Student: What is the target, and where does the binder sit?

Tutor: It is a bacterial DNA-binding transcriptional regulator of the MerR family. The site is mostly helical, with hydrophobic side chains bordered by arginines. The structures and binding outcomes we discuss are computed predictions, not measurements.

Student: Here is the target sequence: MSTSYSISTLAEEFDVTPRTLRFYEAQGILSPRREGTRRLFSQRDRVRLRLVVRGKRLGFSLAELKNIIDMYDSEVGEAGQLQYLLQRIHEQCAALEQKRQDINETLEELHMTAARCIEGLAEKYGHRSGESSQTDVAAAMEKPLNGVKSSYSEERRNA

And here is the starting minibinder, with three helices: MSEEEIISKIIKLIAKIKELLEKEDEEGGDHDDDVDKEILDLLDEAFDLAEELKAKAEASGSDGSSIVSALGSLLFPLFFRYARRLQRR

This is the structural model for those sequences.
Amino acid sequence: MSTSYSISTLAEEFDVTPRTLRFYEAQGILSPRREGTRRLFSQRDRVRLRLVVRGKRLGFSLAELKNIIDMYDSEVGEAGQLQYLLQRIHEQCAALEQKRQDINETLEELHMTAARCIEGLAEKYGHRSGESSQTDVAAAMEKPLNGVKSSYSEERRNA
Amino acid sequence: MSEEEIISKIIKLIAKIKELLEKEDEEGGDHDDDVDKEILDLLDEAFDLAEELKAKAEASGSDGSSIVSALGSLLFPLFFRYARRLQRR
Repeated sequence: MSTSYSISTLAEEFDVTPRTLRFYEAQGILSPRREGTRRLFSQRDRVRLRLVVRGKRLGFSLAELKNIIDMYDSEVGEAGQLQYLLQRIHEQCAALEQKRQDINETLEELHMTAARCIEGLAEKYGHRSGESSQTDVAAAMEKPLNGVKSSYSEERRNA
Repeated sequence: MSEEEIISKIIKLIAKIKELLEKEDEEGGDHDDDVDKEILDLLDEAFDLAEELKAKAEASGSDGSSIVSALGSLLFPLFFRYARRLQRR
């Protein structure tokens, strides 16, 4: 399709000013053809403008969107798509690894707190009834934790 | 709509967009303006829903930035495939 769009048509369509469109041209996001004094924007320009308008609404900065568009320009085709996806995968893996570390730290704190609780209960109830109550309290409190310990125990330096 | 319903609808739109893009690739490159328009309309709908999801997450105080980033990473590749399709004319 060889449809072209005037600056006023695109500005109205996307509810932006002509000044904004000229700014995007200056930033290299839009590349209209000139016919005399008129800017004629292509369907490709309209698609890029749509990306920028939508991306900004989702919270992406103009710099991020420019970088994404530049990757498209330089890597049209499968290689560009794979590199973009790989970058997103790496970012997601790093975020998940940080969450995993936070979870492990929380589990360590809970285990230490549970140990202090068990010691406190054993001290409090050991004076009352003798040795069988202490054993029962410790055994009861340890059963609910059974599902967590095997992976964690193997990685601990407490060996 | 709930956040889960919005996410489910976006996923369905993504699947439909992929289906349309694959069908056109298999048919040898004849461009159908109606199909191109349908793909763009579905992309617009998916972005509208992602914007709605972002707004709902922010209003509820939940972390909207993570989910919005994930949705963007799914939508931008489809948007690039659509743009490439237009260039083959």

Each variant makes replacements in the current lead, the best binder so far. What happens with Glu51→Asp in helix 2 and Gln87→Ile in helix 3?

Tutor: Predicted binding is weaker, so the starting design stays. Glu51 forms a salt bridge with target Arg54 and lies against Arg57, while Gln87 only grazes target Arg44. The shorter aspartate may not reach as well, but the variant has no reliable placement to examine.

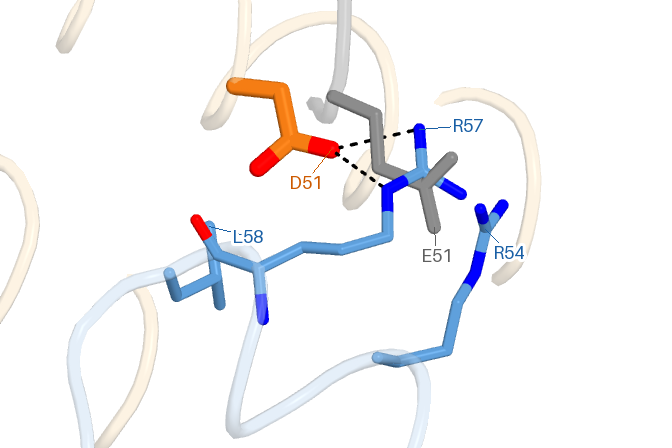
Glu51→Asp near target Arg54, Arg57 and Leu58, with the old side chain gray, the new one orange and target residues blue. Dashes in these pictures mark polar contacts in a single prediction; a bond that most other predictions lack is treated as absent in the text.

Student: What about Phe80→Leu in helix 3?

Tutor: Predicted binding is stronger, and this becomes the current lead. Phenylalanine touches target Ile68 and Tyr72; leucine keeps both and adds Leu51 and Ile69. A branched aliphatic side chain seems to fit this hydrophobic patch better than a flat ring.

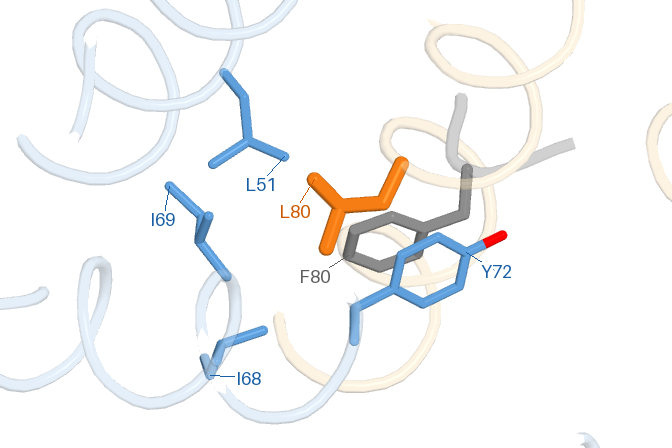
Phe80→Leu with target Leu51, Ile68, Ile69 and Tyr72.

Student: And Ile7→Ala in helix 1 with Leu74→Ala in helix 3?

Tutor: The pair is predicted to be tolerated, with no gain, so it is not kept. In this pose Ile7 has no lasting contact and Leu74 just brushes target Leu85. Neither alanine engages the target, but there seems little to lose.

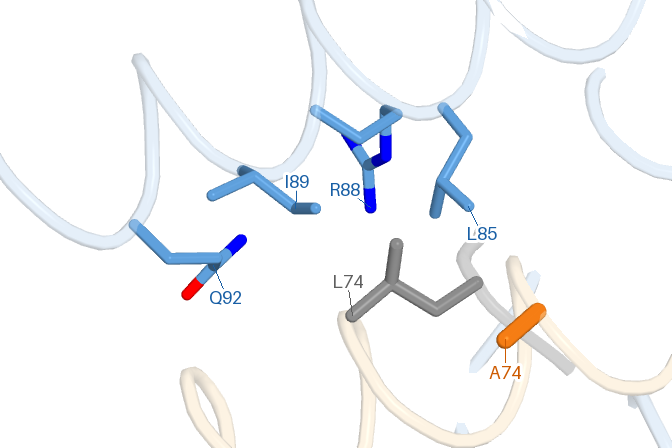
Leu74→Ala near target Leu85, Arg88, Ile89 and Gln92.

Student: How do Gly72→Ala and Gln87→Met, both in helix 3, fare?

Tutor: Predicted binding is about the same, and the current lead stays. Gly72 skims target Leu58 and Phe60, and alanine's methyl group settles against Phe60 without evident benefit. Methionine rests on target Arg44, as glutamine does.

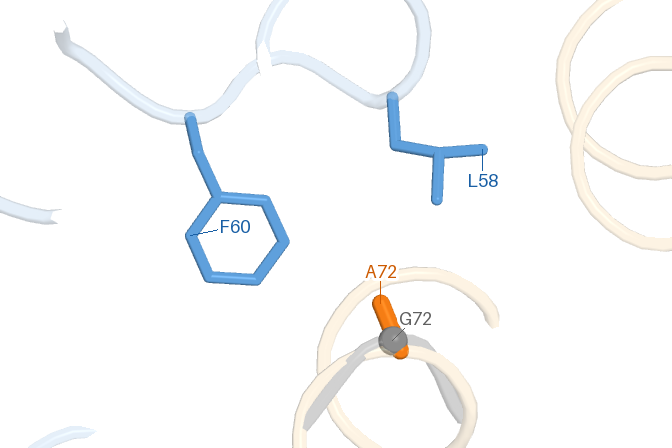
Gly72→Ala with target Leu58 and Phe60, the old binder laid onto the new pose.

Student: What of Glu51→Tyr with Tyr82→Phe in helix 3?

Tutor: That is computed to be unfavorable. In the current lead, Glu51 pairs with both target Arg54 and Arg57, which an uncharged tyrosine cannot do, while Tyr82 hardly reaches target Val47. Losing the charge is a plausible cause, though the variant's pose is too uncertain to tell.

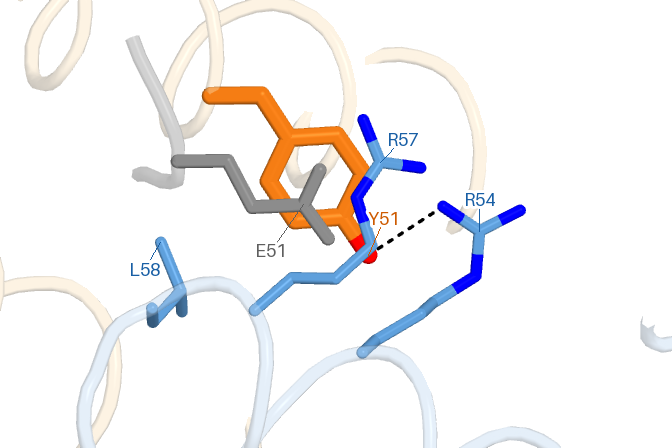
Glu51→Tyr near target Arg54, Arg57 and Leu58.

Student: Suppose we take Glu4→Lys in helix 1 and Lys54→Leu in helix 2?

Tutor: Predicted binding is essentially unchanged, and neither is carried forward. Position 4 makes no persistent contact with either charge. Leucine leans on target Leu58 just as Lys54 does, so lysine's hydrocarbon stem may already suffice.

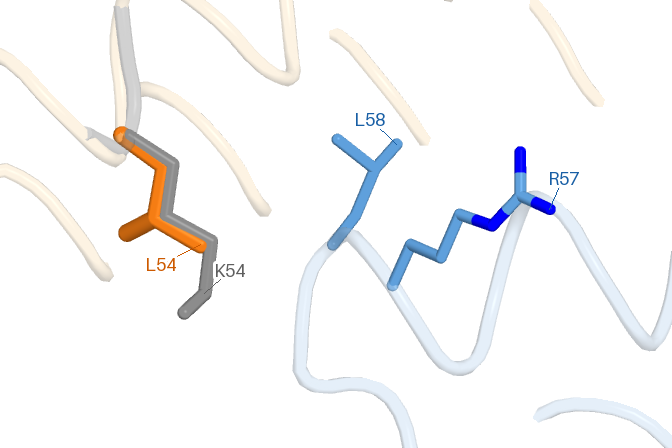
Lys54→Leu with target Arg57 and Leu58, the old binder laid onto the new pose.

Student: And Glu51→Leu alone?

Tutor: It is predicted to be damaging. Leucine preserves the packing against target Arg57 and Leu58 but gives up the salt bridges to Arg54 and Arg57. With nothing else replaced, this suggests that the carboxylate matters in this pose.

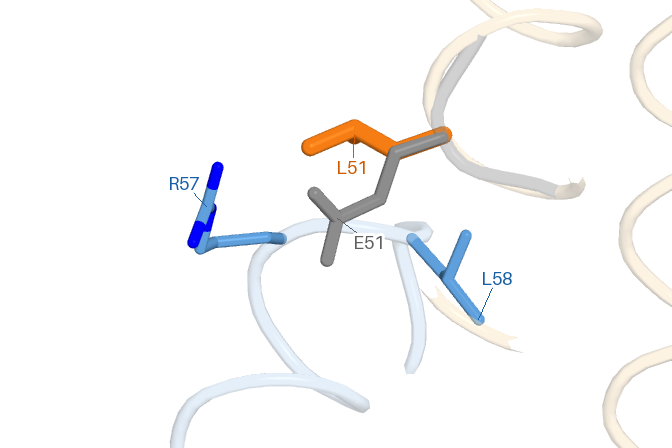
Glu51→Leu with target Arg57 and Leu58.

Student: What do Arg84→Trp and Gln87→Met do in helix 3?

Tutor: Predicted binding is much stronger, making this the current lead. Arg84 rests against target Tyr72. Tryptophan, a broad ring with a hydrogen-bond donor, covers target Arg44, Val47 and Asp73 and hydrogen-bonds to Asp73 and the Tyr72 backbone. Met87 keeps target Arg44 and adds Gln43.

The pose also shifts, bringing helix 1 in: Glu4 forms a salt bridge with target Arg100, and Ile7 meets target Leu96. Since Gln87→Met brings no gain in its earlier pairing, tryptophan is the likelier driver, but it is never tested alone.

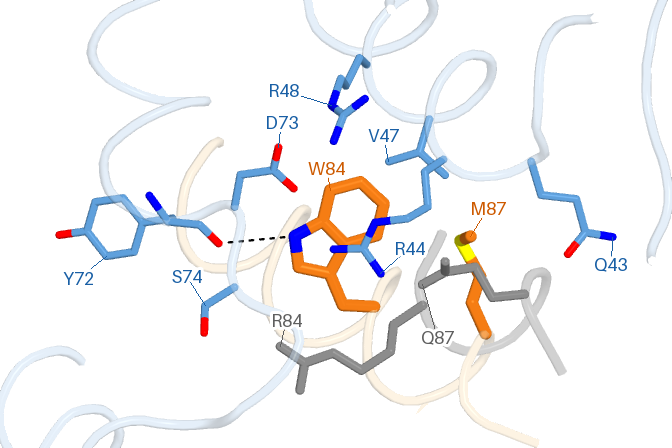
Arg84→Trp and Gln87→Met with target Gln43, Arg44, Val47, Tyr72 and Asp73.

Student: How about Glu4→Phe with Ile11→Met in helix 1?

Tutor: These are predicted to be tolerated, no more, and the current lead stands. Phe4 trades the salt bridge for packing against target Arg100 and Ile103. Met11 extends beyond isoleucine's partner, target Leu96, to Glu97 and Arg100. Meanwhile binder Leu78 loses target Ile89, so gains and losses may cancel.

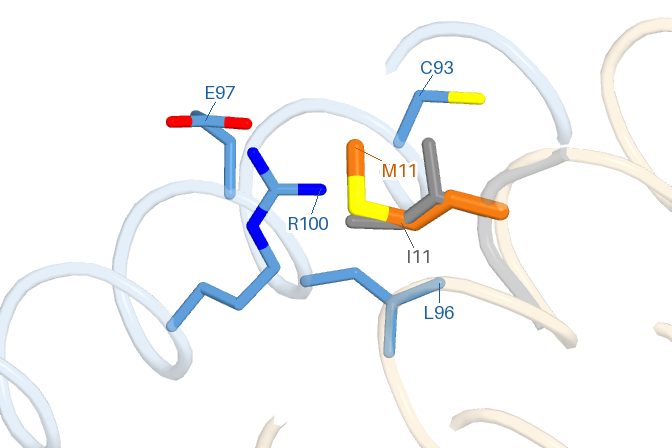
Ile11→Met with target Cys93, Leu96, Glu97 and Arg100.

Student: And Asp25→Glu, further along helix 1?

Tutor: Predicted binding hardly moves, so aspartate stays. Both acids touch target Leu82 and hydrogen-bond to Gln83. The longer glutamate also reaches target Leu86, to no apparent advantage.

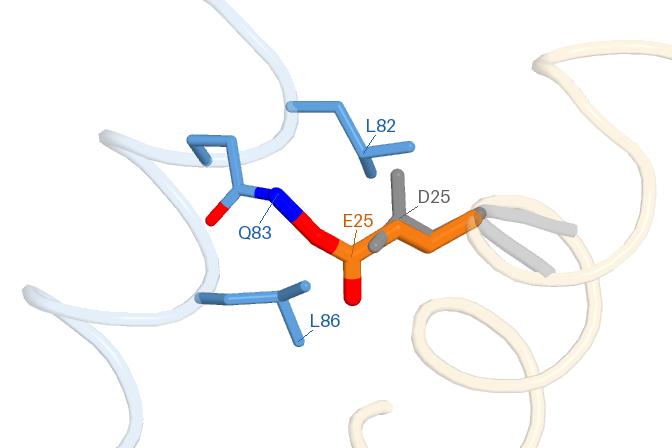
Asp25→Glu with target Leu82, Gln83 and Leu86.

Student: What follows from Ile14→Val in helix 1 and Phe47→Lys in helix 2?

Tutor: Predicted binding is far weaker, and the variant cannot be placed with confidence. Ile14 sits against target Cys93, and Phe47 against target Arg54 and Leu58. Lysine would remove an aromatic surface and put positive charge beside an arginine, which seems the larger insult, although the shorter valine could contribute.

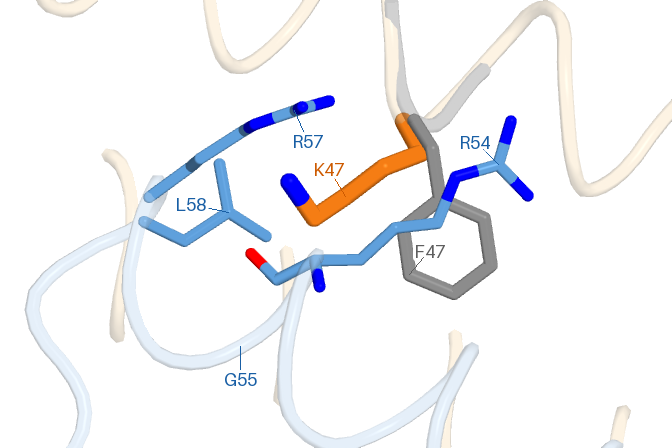
Phe47→Lys near target Arg54, Arg57 and Leu58, the variant laid onto the earlier design's pose.

Student: What about Leu74→Val and Arg88→Ile in helix 3?

Tutor: Together they are computed to be unfavorable. Since the pose shift, Leu74 lies against target Arg88, Ile89 and Gln92, and valine keeps those partners. Isoleucine loses the faint contact of binder Arg88 with target Val76, and binder Ile67 leaves target Leu96. These modest changes explain little, though both new residues are beta-branched and suit a helix less well.

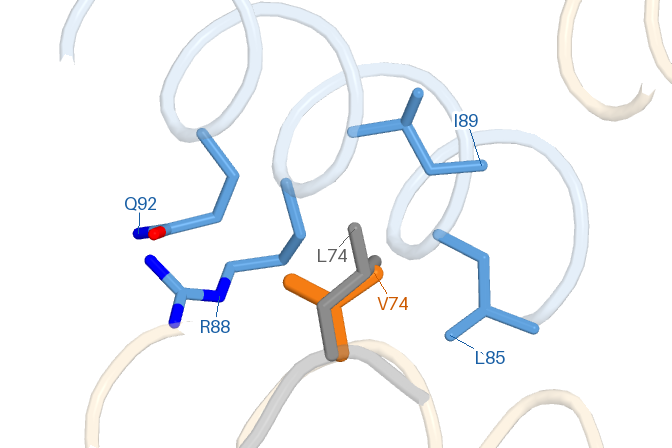
Leu74→Val with target Leu85, Arg88, Ile89 and Gln92.

Student: And Glu51→Gln with Leu80→Trp?

Tutor: Predicted binding is weaker. Glu51 has no salt bridge in this pose but touches target Arg57 and Leu58; glutamine keeps only Arg57. Trp80 spreads to target Val47, Arg48, Ile69 and Asp73 while losing Ile68, and binder Trp84 loses target Val47. The large ring may crowd its neighbor, in keeping with leucine outdoing phenylalanine, but the lost charge could also matter.

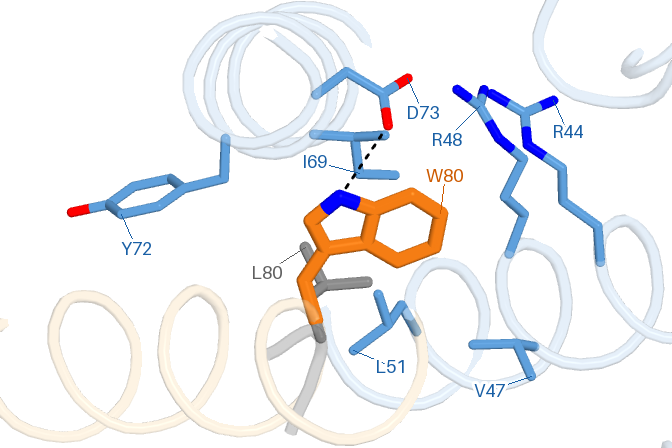
Leu80→Trp with target Val47, Arg48, Leu51, Ile69, Tyr72 and Asp73.

Student: How do Ala70→Ser and Arg85→Lys in helix 3 turn out?

Tutor: They are predicted to be advantageous, and the variant becomes the current lead. Ala70 only skims target Arg88 and Gln92, whereas serine's hydroxyl hydrogen-bonds to Gln92. Lys85 rests on target Val76, where arginine has no stable contact. Binder Ser8 also gains a hydrogen bond to target Arg100 as Glu4 loses its salt bridge. Either replacement, or both, could account for the gain.

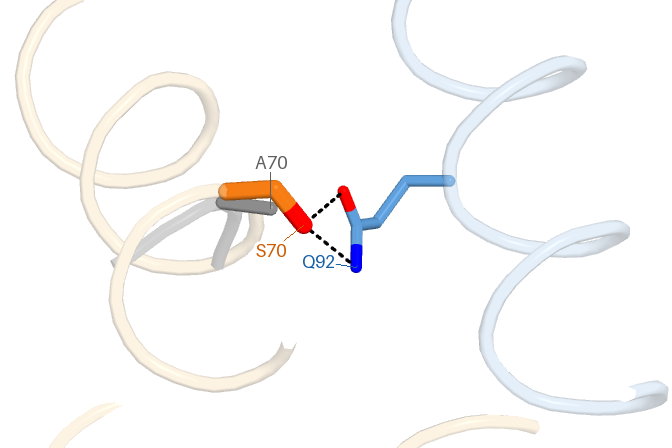
Ala70→Ser with target Gln92.

Student: What about Asp63→Asn in a loop with Leu86→Val in helix 3?

Tutor: The pair is predicted to be damaging. Position 63 just grazes target Lys99 either way, and position 86 has no regular target partner. Elsewhere, Ser8 loses its hydrogen bond and binder Arg88 loses target Val76. The effect may be indirect, through a lost attraction to the lysine or valine's poorer fit in a helix.

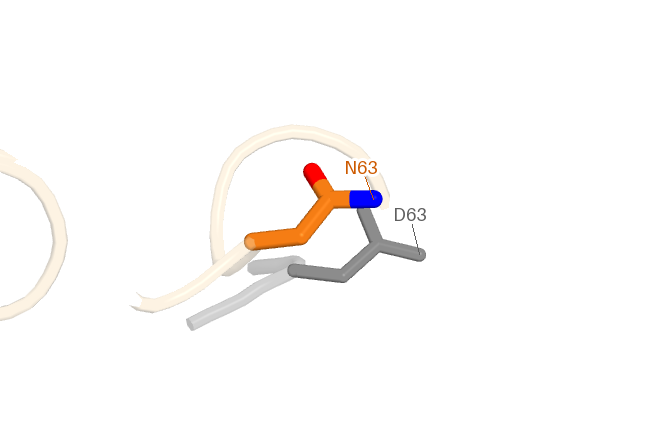
Close-up of Asp63→Asn, with no target residue near enough to be drawn.

Student: And Ser8→Ala in helix 1, again with Leu86→Val?

Tutor: Predicted binding is weaker. Alanine touches target Arg100 but cannot hydrogen-bond to it, although Glu4 regains its salt bridge. Val86 still makes no steady contact, yet Trp84 loses its bond to the target's Tyr72 backbone and binder Arg88 again leaves target Val76. Valine is common to both variants, which makes it suspect without isolating it.

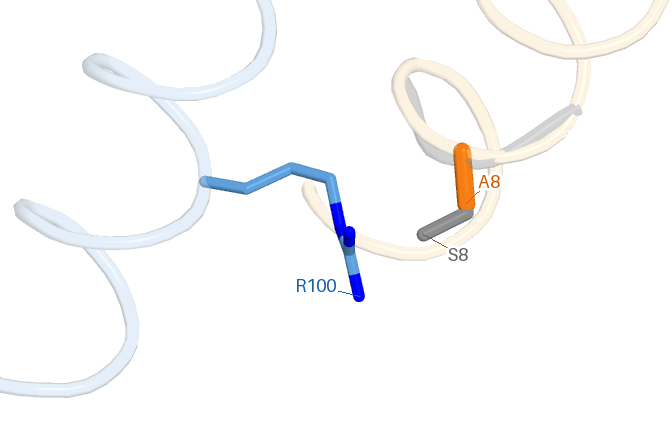
Ser8→Ala with target Arg100.

Student: What does Arg81→Lys do in helix 3?

Tutor: It is computed to be unfavorable. Arginine hydrogen-bonds to target Gln81 and lies against Leu82. Lysine keeps the bond but rests on target Tyr72 instead, and binder Glu24 also loses Leu82. As the charge is unchanged, arginine's reach and flat end group probably matter.

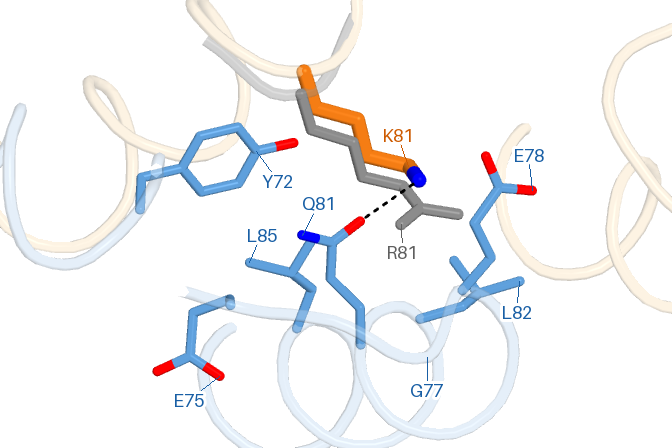
Arg81→Lys with target Tyr72, Gln81, Leu82 and Leu85.

Student: And Leu74→Glu with Phe79→Leu, both in helix 3?

Tutor: Predicted binding is much weaker. Glutamate loses leucine's hold on target Arg88, Ile89 and Gln92, while Leu79 retains phenylalanine's partners, target Val47, Arg50 and Leu51. The pose shifts, and binder Glu4 and Ile7 lose their contacts. A charge beside target Ile89 is the likelier culprit, though the smaller Leu79 may share responsibility.

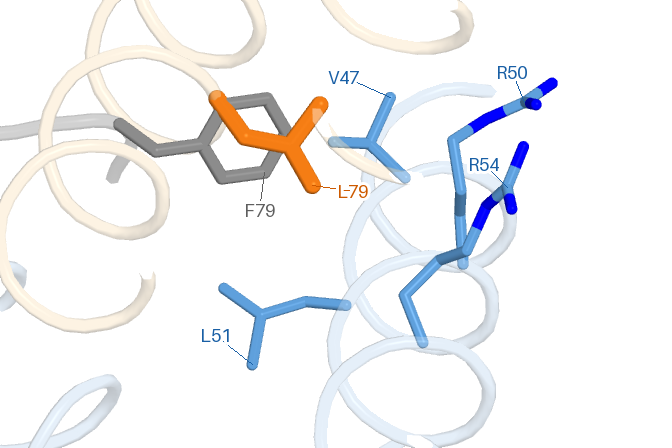
Phe79→Leu with target Val47, Arg50, Leu51 and Arg54.

Student: Which design is best overall?

Tutor: The one carrying Phe80→Leu, Arg84→Trp, Gln87→Met, Ala70→Ser and Arg85→Lys. Its predicted binding is far stronger than the starting design's, and its interface is modelled with confidence.

Its sequence is: MSEEEIISKIIKLIAKIKELLEKEDEEGGDHDDDVDKEILDLLDEAFDLAEELKAKAEASGSDGSSIVSSLGSLLFPLFLRYAWKLMRR

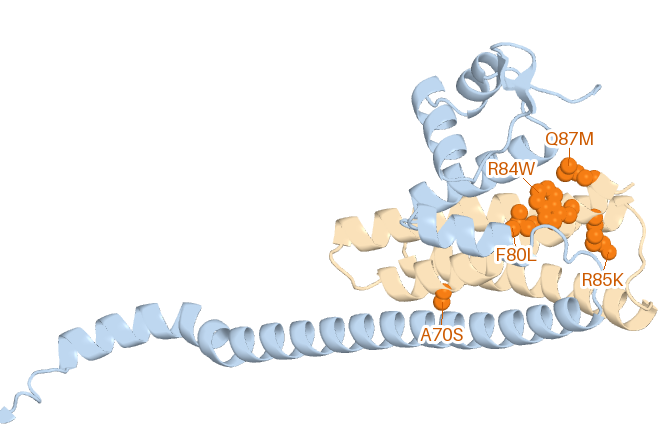
The final complex, with the target pale blue, the binder pale orange and side chains that differ from the start as orange spheres.

Student: So what does this target want from a binder?

Tutor: The predictions favor a hydrophobic face on helix 3. Binder Phe76, Phe79 and Leu80 gather around target Leu51, with leucine preferred to a ring at position 80. Trp84, accompanied by Met87, combines packing near target Arg44 and Val47 with hydrogen bonds to Tyr72 and Asp73. Binder Leu74 covers target Ile89, and Arg81 bonds to target Gln81. Ser70 and Lys85 are favored as a pair, reaching target Gln92 and Val76.

On helix 2, the predictions favor keeping Phe47 and Glu51 beside target Arg54, Arg57 and Leu58. Helix 1 adds hydrophobic contacts along target Leu82 to Leu96, where the larger side chains tried bring no net gain.

Avoid removing the glutamate at binder position 51 or swapping Arg81 for lysine. On the less certain evidence of paired replacements, also avoid lysine at 47, glutamate at 74, tryptophan at 80 and valine at 74 or 86.